Side-chain changes in a minibinder against a bacterial YCII-related domain

The target, from a bacterial YCII-related domain-containing protein: MENFMIAYYGGNQPSSKEEAMAQMGKWKTWVEGLGKIIVNPGTPLPISKIVTSTSVEVDNDPNAMKGFAVVRAESIEAAIEIAKSDPFLENGGKIRVSQMIEMT

The starting binder, a helical protein of 90 residues: SVLEELEKKFEEVVAKVSETVKNYPDDPDKMMEILNEVEDVYREVKKKGVSKELLNSVAILIFSIQAFMWIKFPELTKELEDKVDVIFDN

The predicted pose of the binder on its target:
Amino acid sequence: MENFMIAYYGGNQPSSKEEAMAQMGKWKTWVEGLGKIIVNPGTPLPISKIVTSTSVEVDNDPNAMKGFAVVRAESIEAAIEIAKSDPFLENGGKIRVSQMIEMT
Amino acid sequence: SVLEELEKKFEEVVAKVSETVKNYPDDPDKMMEILNEVEDVYREVKKKGVSKELLNSVAILIFSIQAFMWIKFPELTKELEDKVDVIFDN
């Protein structure tokens, strides 16, 4: 079992209360269905800054990473199947699946 | 500028969210209180209309808090449902 980062990009804001409630309900069901596989069900990244050798600026890129989750899986192929079932994809979202290596 | 002032308000409330989640993750009243504060920031950013990107960032945080609370405090489902109206009210 390895840990995999599920990184979230894009995604459309819900356009109505009904859509928002449906999205949250699907996410809740997804998290509950995965159970112990979920290591981190979601970490929002609400504030980002871009740092260079000469500047610090607020990251206003609409394609910046919005947040991430962490799941356990036997392989990257298994982690990809988990990500395919993530309701984030249903609303214009994109997910990057990356294996995490603990260097401890 | 107005944008810089709103960005500072957002950074301040994000720090409060982080502290609340760290110190009171199992306290539904504290979590509801911080959700209300983030929603107040959302209303102000929407009213000023100076940054769609900032508005979206605040909305993402609101939904993240609501999702966390929905899993942790299922008894609050109705209250959380009612608060979603804040984002869609004119």

Binder helix 1 lies against target Pro46, Ile47 and Lys49. Helix 3 crosses a largely nonpolar target surface that includes Met24, Trp27 and Val31, while helix 4 meets the target's Pro14 to Ser16 loop and the adjoining Lys17, Ala20 and Met21. The structures are computed rather than measured, so every effect on binding is a prediction. Each trial makes one mutation in the baseline, the best design so far.

Trial 1, F63L in helix 3, leaves predicted binding unchanged. Phenylalanine touches target Pro14, Ala20 and Met24, and leucine keeps Pro14 and Met24, suggesting that an aromatic ring is dispensable here. A tie does not replace the baseline, so the mutation is set aside.

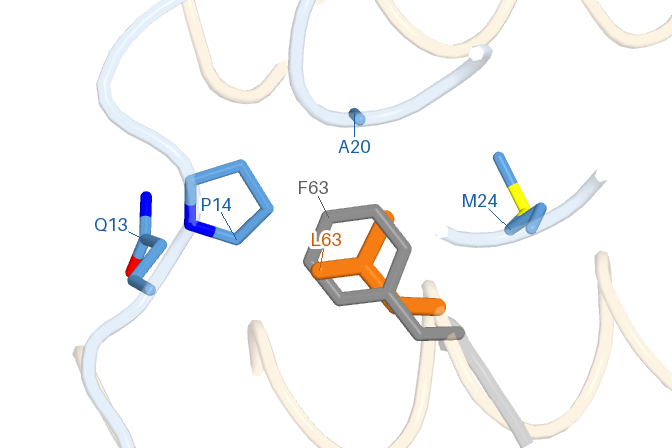
F63L, with the old side chain in gray, the new one in orange, and target Gln13, Pro14, Ala20 and Met24 in blue. Here and below, any dashes link polar atoms that lie close in one sampled model; some don't hold up in repeat predictions, and the text doesn't count them.

In trial 2, S64M in helix 3 reduces predicted binding. Serine sits against target Pro44. Methionine also reaches target Gly42, but binder Phe63 loses target Pro14 and Ala20. The longer side chain may crowd a close approach to the loop.

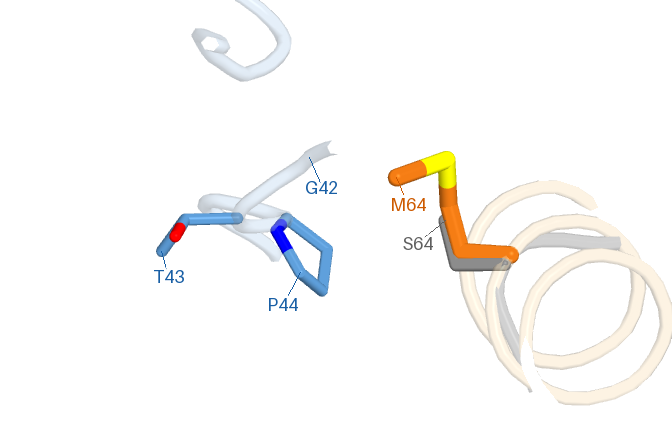
S64M beside target Gly42, Thr43 and Pro44.

Trial 3 makes V14Y in helix 1, and predicted binding stays about level. Both residues contact target Pro46 and Ile47. Binder Ser57 gains a hydrogen bond to the target's Pro46 backbone, while binder Val84 and Asp85 lose packing against target Lys17, changes that may cancel.

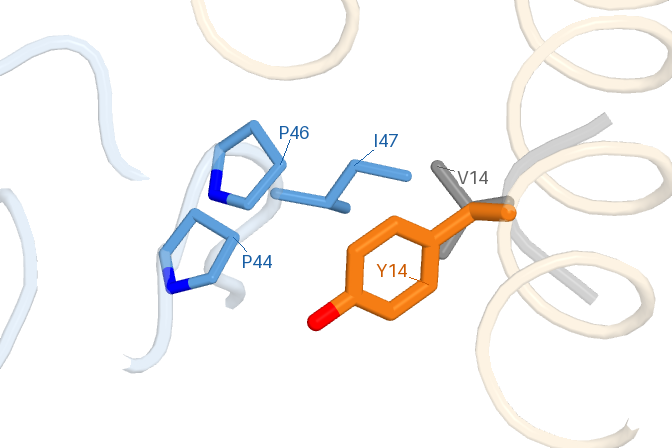
V14Y with target Pro44, Pro46 and Ile47.

With A67S in helix 3, trial 4 shows essentially unchanged predicted binding. Serine, like alanine, rests against target Trp27, so a small hydroxyl seems tolerated. Binder Phe63 again loses target Pro14 and Ala20, which suggests that this loss alone does not explain trial 2.

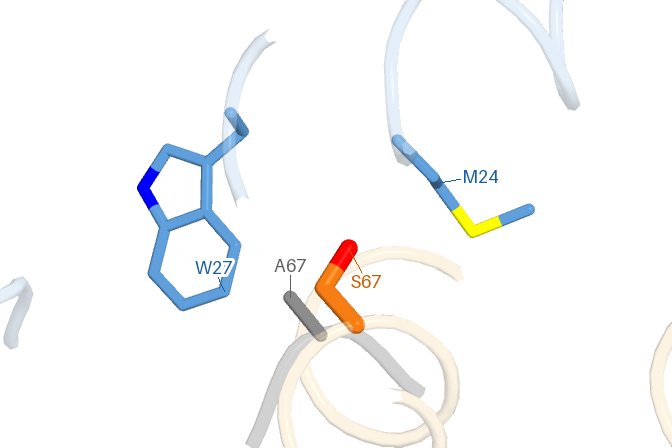
A67S near target Met24 and Trp27.

Trial 5, A59G in helix 3, makes no clear difference to predicted binding. Either residue only grazes target Gln13, so the alanine methyl group probably contributes little to the interface.

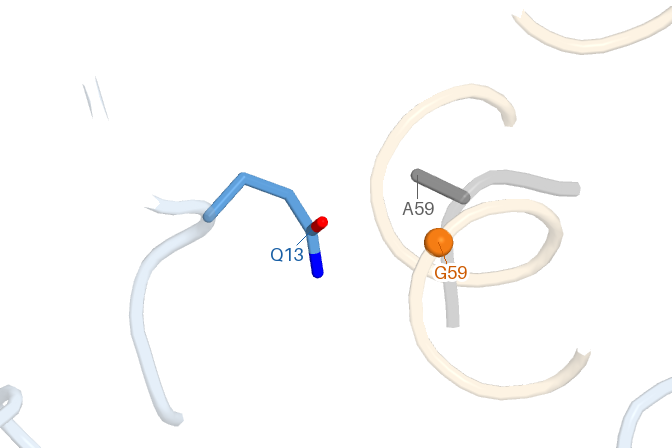
A59G next to target Gln13.

Trial 6 introduces A67V, and predicted binding is unchanged. Alanine touches target Trp27, and valine adds Met24 and Lys28. Binder Ile71 meanwhile trades target Trp27 for Lys28, so the extra bulk may redistribute packing without improving it.

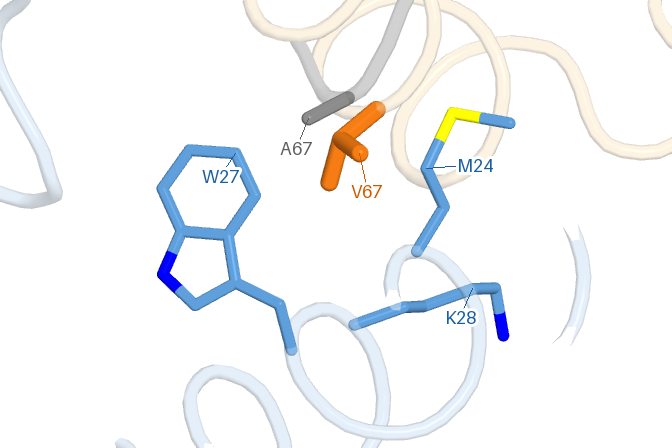
A67V among target Met24, Trp27 and Lys28.

In trial 7, E7I in helix 1 leaves predicted binding about where it was. Glutamate only brushes target Val58, and isoleucine makes no consistent contact. A nonpolar group presumably offers little without a surface to cover.

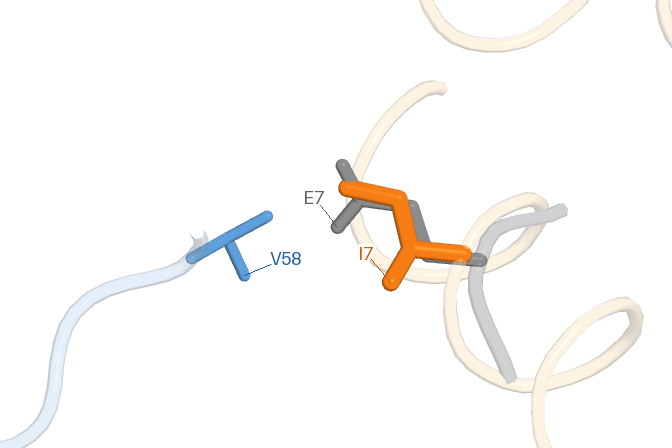
E7I with target Val58.

Trial 8 is V14L, with predicted binding unchanged. Leucine keeps valine's contacts with target Pro46 and Ile47, and binder Ser57 gains the same hydrogen bond as in trial 3. Position 14 appears to accept side chains of quite different sizes.

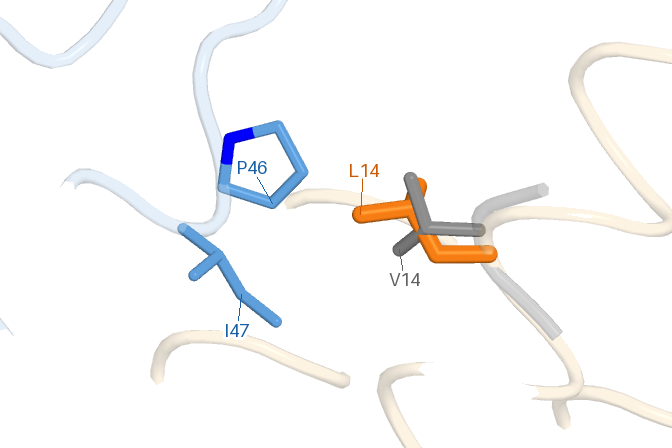
V14L beside target Pro46 and Ile47.

Trial 9 makes E11K in helix 1, and predicted binding is reduced. Both side chains lie against target Ile47, but only glutamate forms a salt bridge with target Lys49. Exchanging that attraction for neighboring positive charges is the likely cost. The starting design remains the baseline.

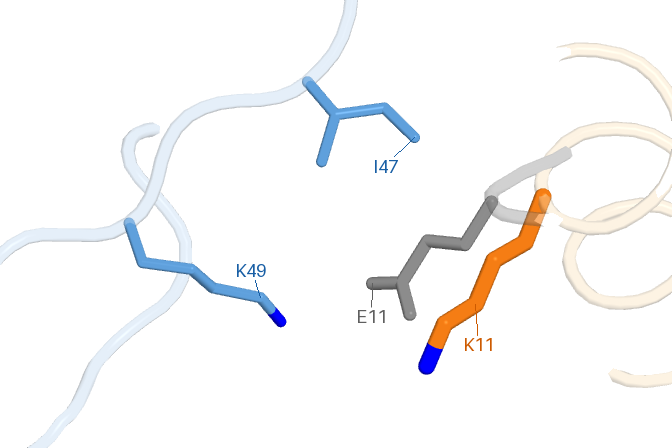
E11K near target Ile47 and Lys49.

In trial 10, I71L in helix 3 improves predicted binding. Leucine retains isoleucine's contacts with target Trp27 and Val31 and also reaches Pro41, although binder Phe63 loses target Met24. The two side chains are the same size, but leucine branches farther from the backbone and generally suits a helix better, and either feature could help. I71L enters the baseline.

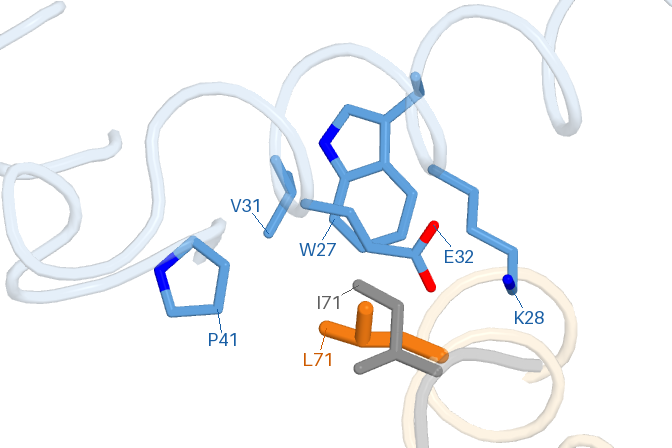
I71L with target Trp27, Lys28, Val31, Glu32 and Pro41.

Trial 11, F88W in helix 4, reduces predicted binding. Phenylalanine lies along target Pro14, Ser15, Ser16, Lys17 and Ala20, whereas tryptophan misses both serines. The larger ring system apparently follows the contour of this loop less well.

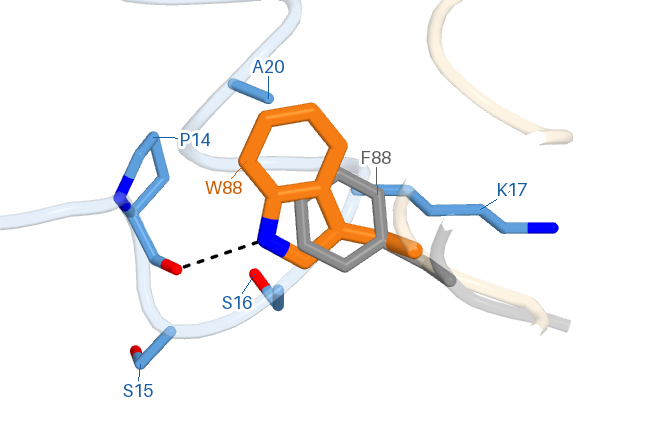
F88W beside target Pro14, Ser15, Ser16, Lys17 and Ala20.

With L71V in trial 12, predicted binding falls. Valine still touches target Trp27 but gives up leucine's contacts with Val31 and Pro41. Read together with trial 10, this suggests that both reach and branching matter on this nonpolar patch. Leu71 stays in the binder.

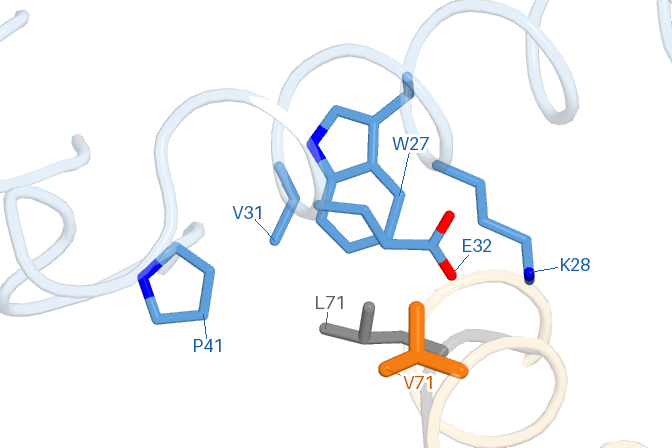
L71V with target Trp27, Lys28, Val31, Glu32 and Pro41.

Trial 13 introduces F63V, and predicted binding is reduced. In this baseline phenylalanine contacts target Pro14 and Ala20, while valine merely skims target Met24. Since leucine is tolerated in trial 1, valine is probably too short to fill the space.

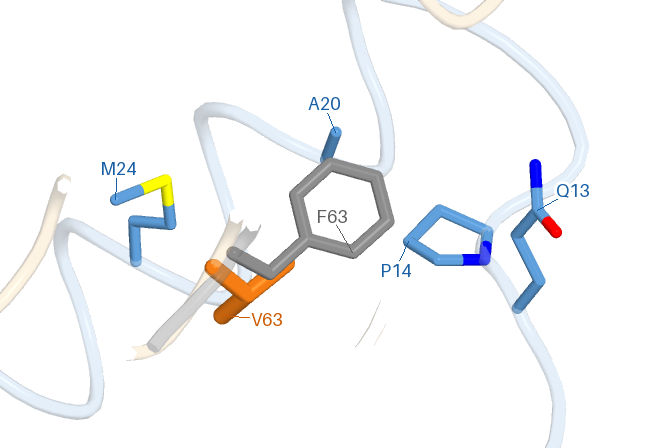
F63V near target Gln13, Pro14, Ala20 and Met24.

In trial 14, D85V in helix 4 lowers predicted binding. Valine remains against target Lys17 but cannot form aspartate's salt bridge to it. Several packing contacts shift elsewhere, yet the missing charge pair is the simplest explanation, as it is at binder position 11.

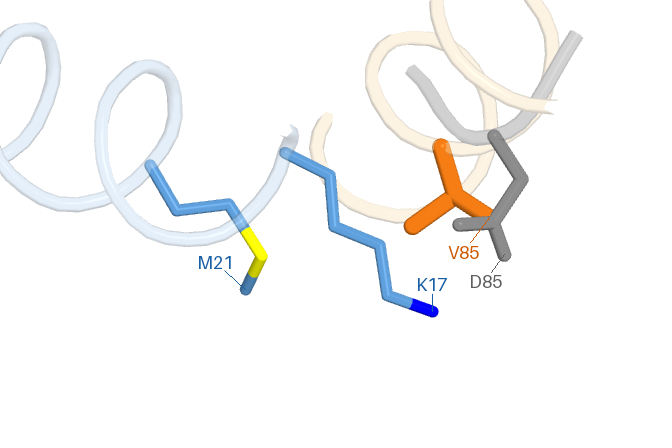
D85V next to target Lys17 and Met21.

Trial 15 is F88R, and predicted binding is reduced. Of the target surface that phenylalanine covers, from Pro14 to Ala20, arginine keeps only Lys17. A flexible, positively charged chain beside a lysine is probably a poor substitute for a flat nonpolar ring.

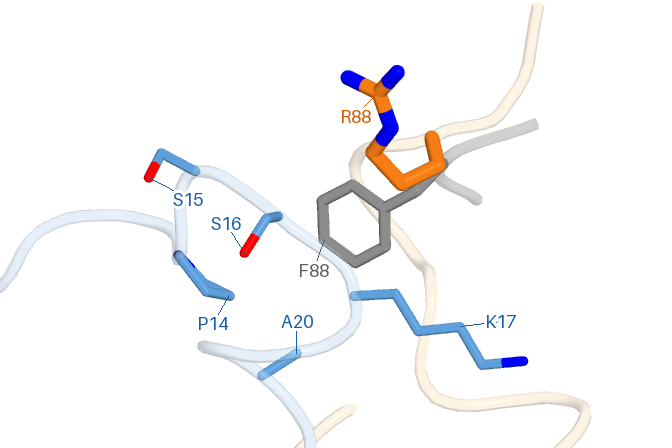
F88R with target Pro14, Ser15, Ser16, Lys17 and Ala20.

Trial 16, V84L in helix 4, greatly improves predicted binding. Valine touches target Lys17 and Met21, whereas leucine touches Lys17 and Met24. Binder Glu81 gains a backbone hydrogen bond with target Lys17, and binder Glu53 and Gln66 meet target Asn60 and Met24 respectively. Some contacts lapse, including that of binder Trp70 with target Lys28. The longer side chain may seat the helices better, though the contacts do not fully explain so large an effect. V84L joins I71L in the baseline.

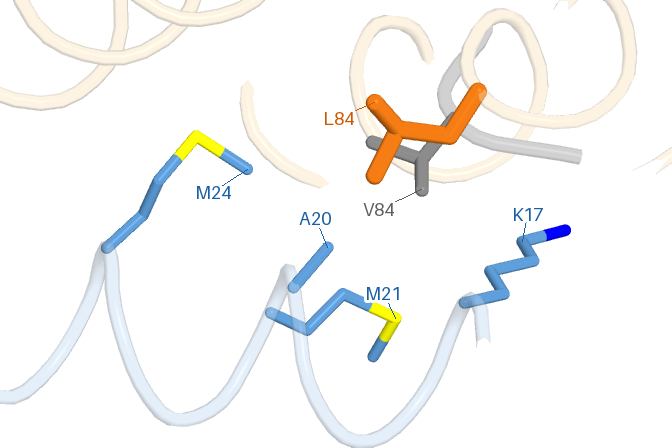
V84L among target Lys17, Ala20, Met21 and Met24.

With F88L in trial 17, predicted binding is reduced. Leucine keeps target Pro14, Ser16 and Lys17 but loses Ser15 and Ala20. Nonpolar character alone seems insufficient without the broad face of the phenyl ring.

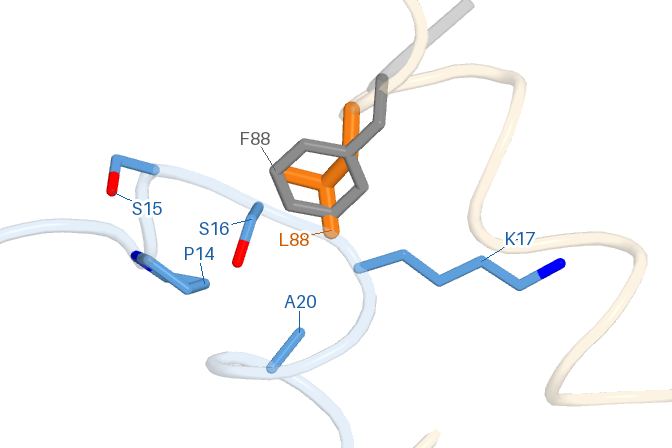
F88L beside target Pro14, Ser15, Ser16, Lys17 and Ala20.

Trial 18 makes F88Q, and predicted binding is greatly reduced. In place of the ring's close packing, glutamine has only glancing contact with target Ser16, Lys17 and Glu18. Target Lys17 also loses its hydrogen bond with binder Glu81 and its contact with binder Leu84. Phenylalanine may therefore help hold the neighboring part of helix 4 in position.

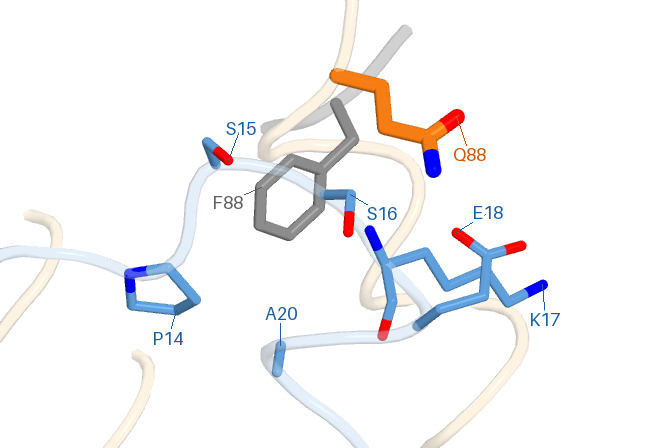
F88Q near target Pro14, Ser15, Ser16, Lys17, Glu18 and Ala20.

In trial 19, I60D in helix 3 improves predicted binding. Isoleucine touches target Lys66 in the starting design but has no lasting target contact in this baseline. Aspartate forms a salt bridge with that lysine and a hydrogen bond with target Gln13. A carboxylate appears to suit these polar neighbors better than a hydrocarbon does, and I60D is kept.

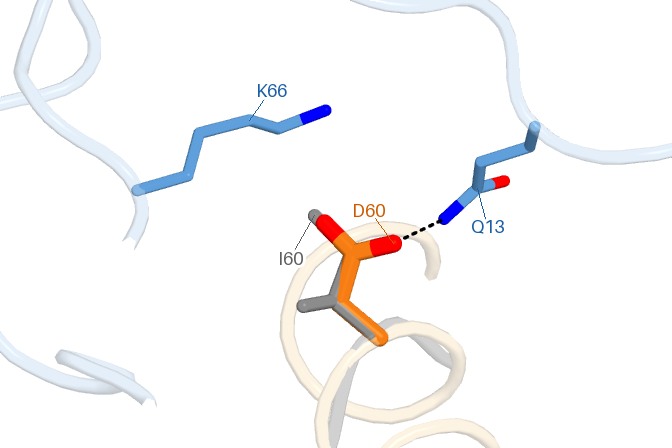
I60D with target Gln13 and Lys66.

The best design of the series is I60D/I71L/V84L. Its predicted binding is greatly improved over the start, and its interface is modeled with confidence.

Its sequence: SVLEELEKKFEEVVAKVSETVKNYPDDPDKMMEILNEVEDVYREVKKKGVSKELLNSVADLIFSIQAFMWLKFPELTKELEDKLDVIFDN

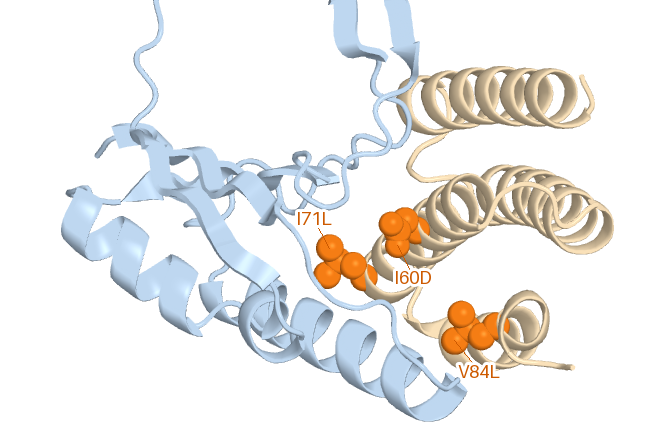
The whole final complex, with the target in pale blue, the binder in pale orange and the I60D/I71L/V84L side chains as orange spheres.

Against this target, the predictions favor nonpolar side chains of particular shapes. Binder position 84 prefers leucine to valine beside target Lys17 and Met24, the largest predicted gain. Position 71 prefers leucine to isoleucine or valine against target Trp27 and Val31. Position 88 favors phenylalanine along the target's Pro14 to Ser16 loop, over tryptophan, leucine, arginine and especially glutamine. Position 63 accepts phenylalanine or leucine. Binder Phe10 and Trp70 also lie in the interface, but no trial tests them.

The predictions also favor acidic residues opposite the target's lysines, pairing binder Glu11, Asp60 and Asp85 with target Lys49, Lys66 and Lys17 respectively. Binder positions 7, 14, 59 and 67 tolerate the substitutions tried, without predicted gain. The changes to avoid, by these models, are breaking the charge pairs, shortening binder residue 63 or 71 to valine, enlarging its Ser64 to methionine, and replacing its Phe88.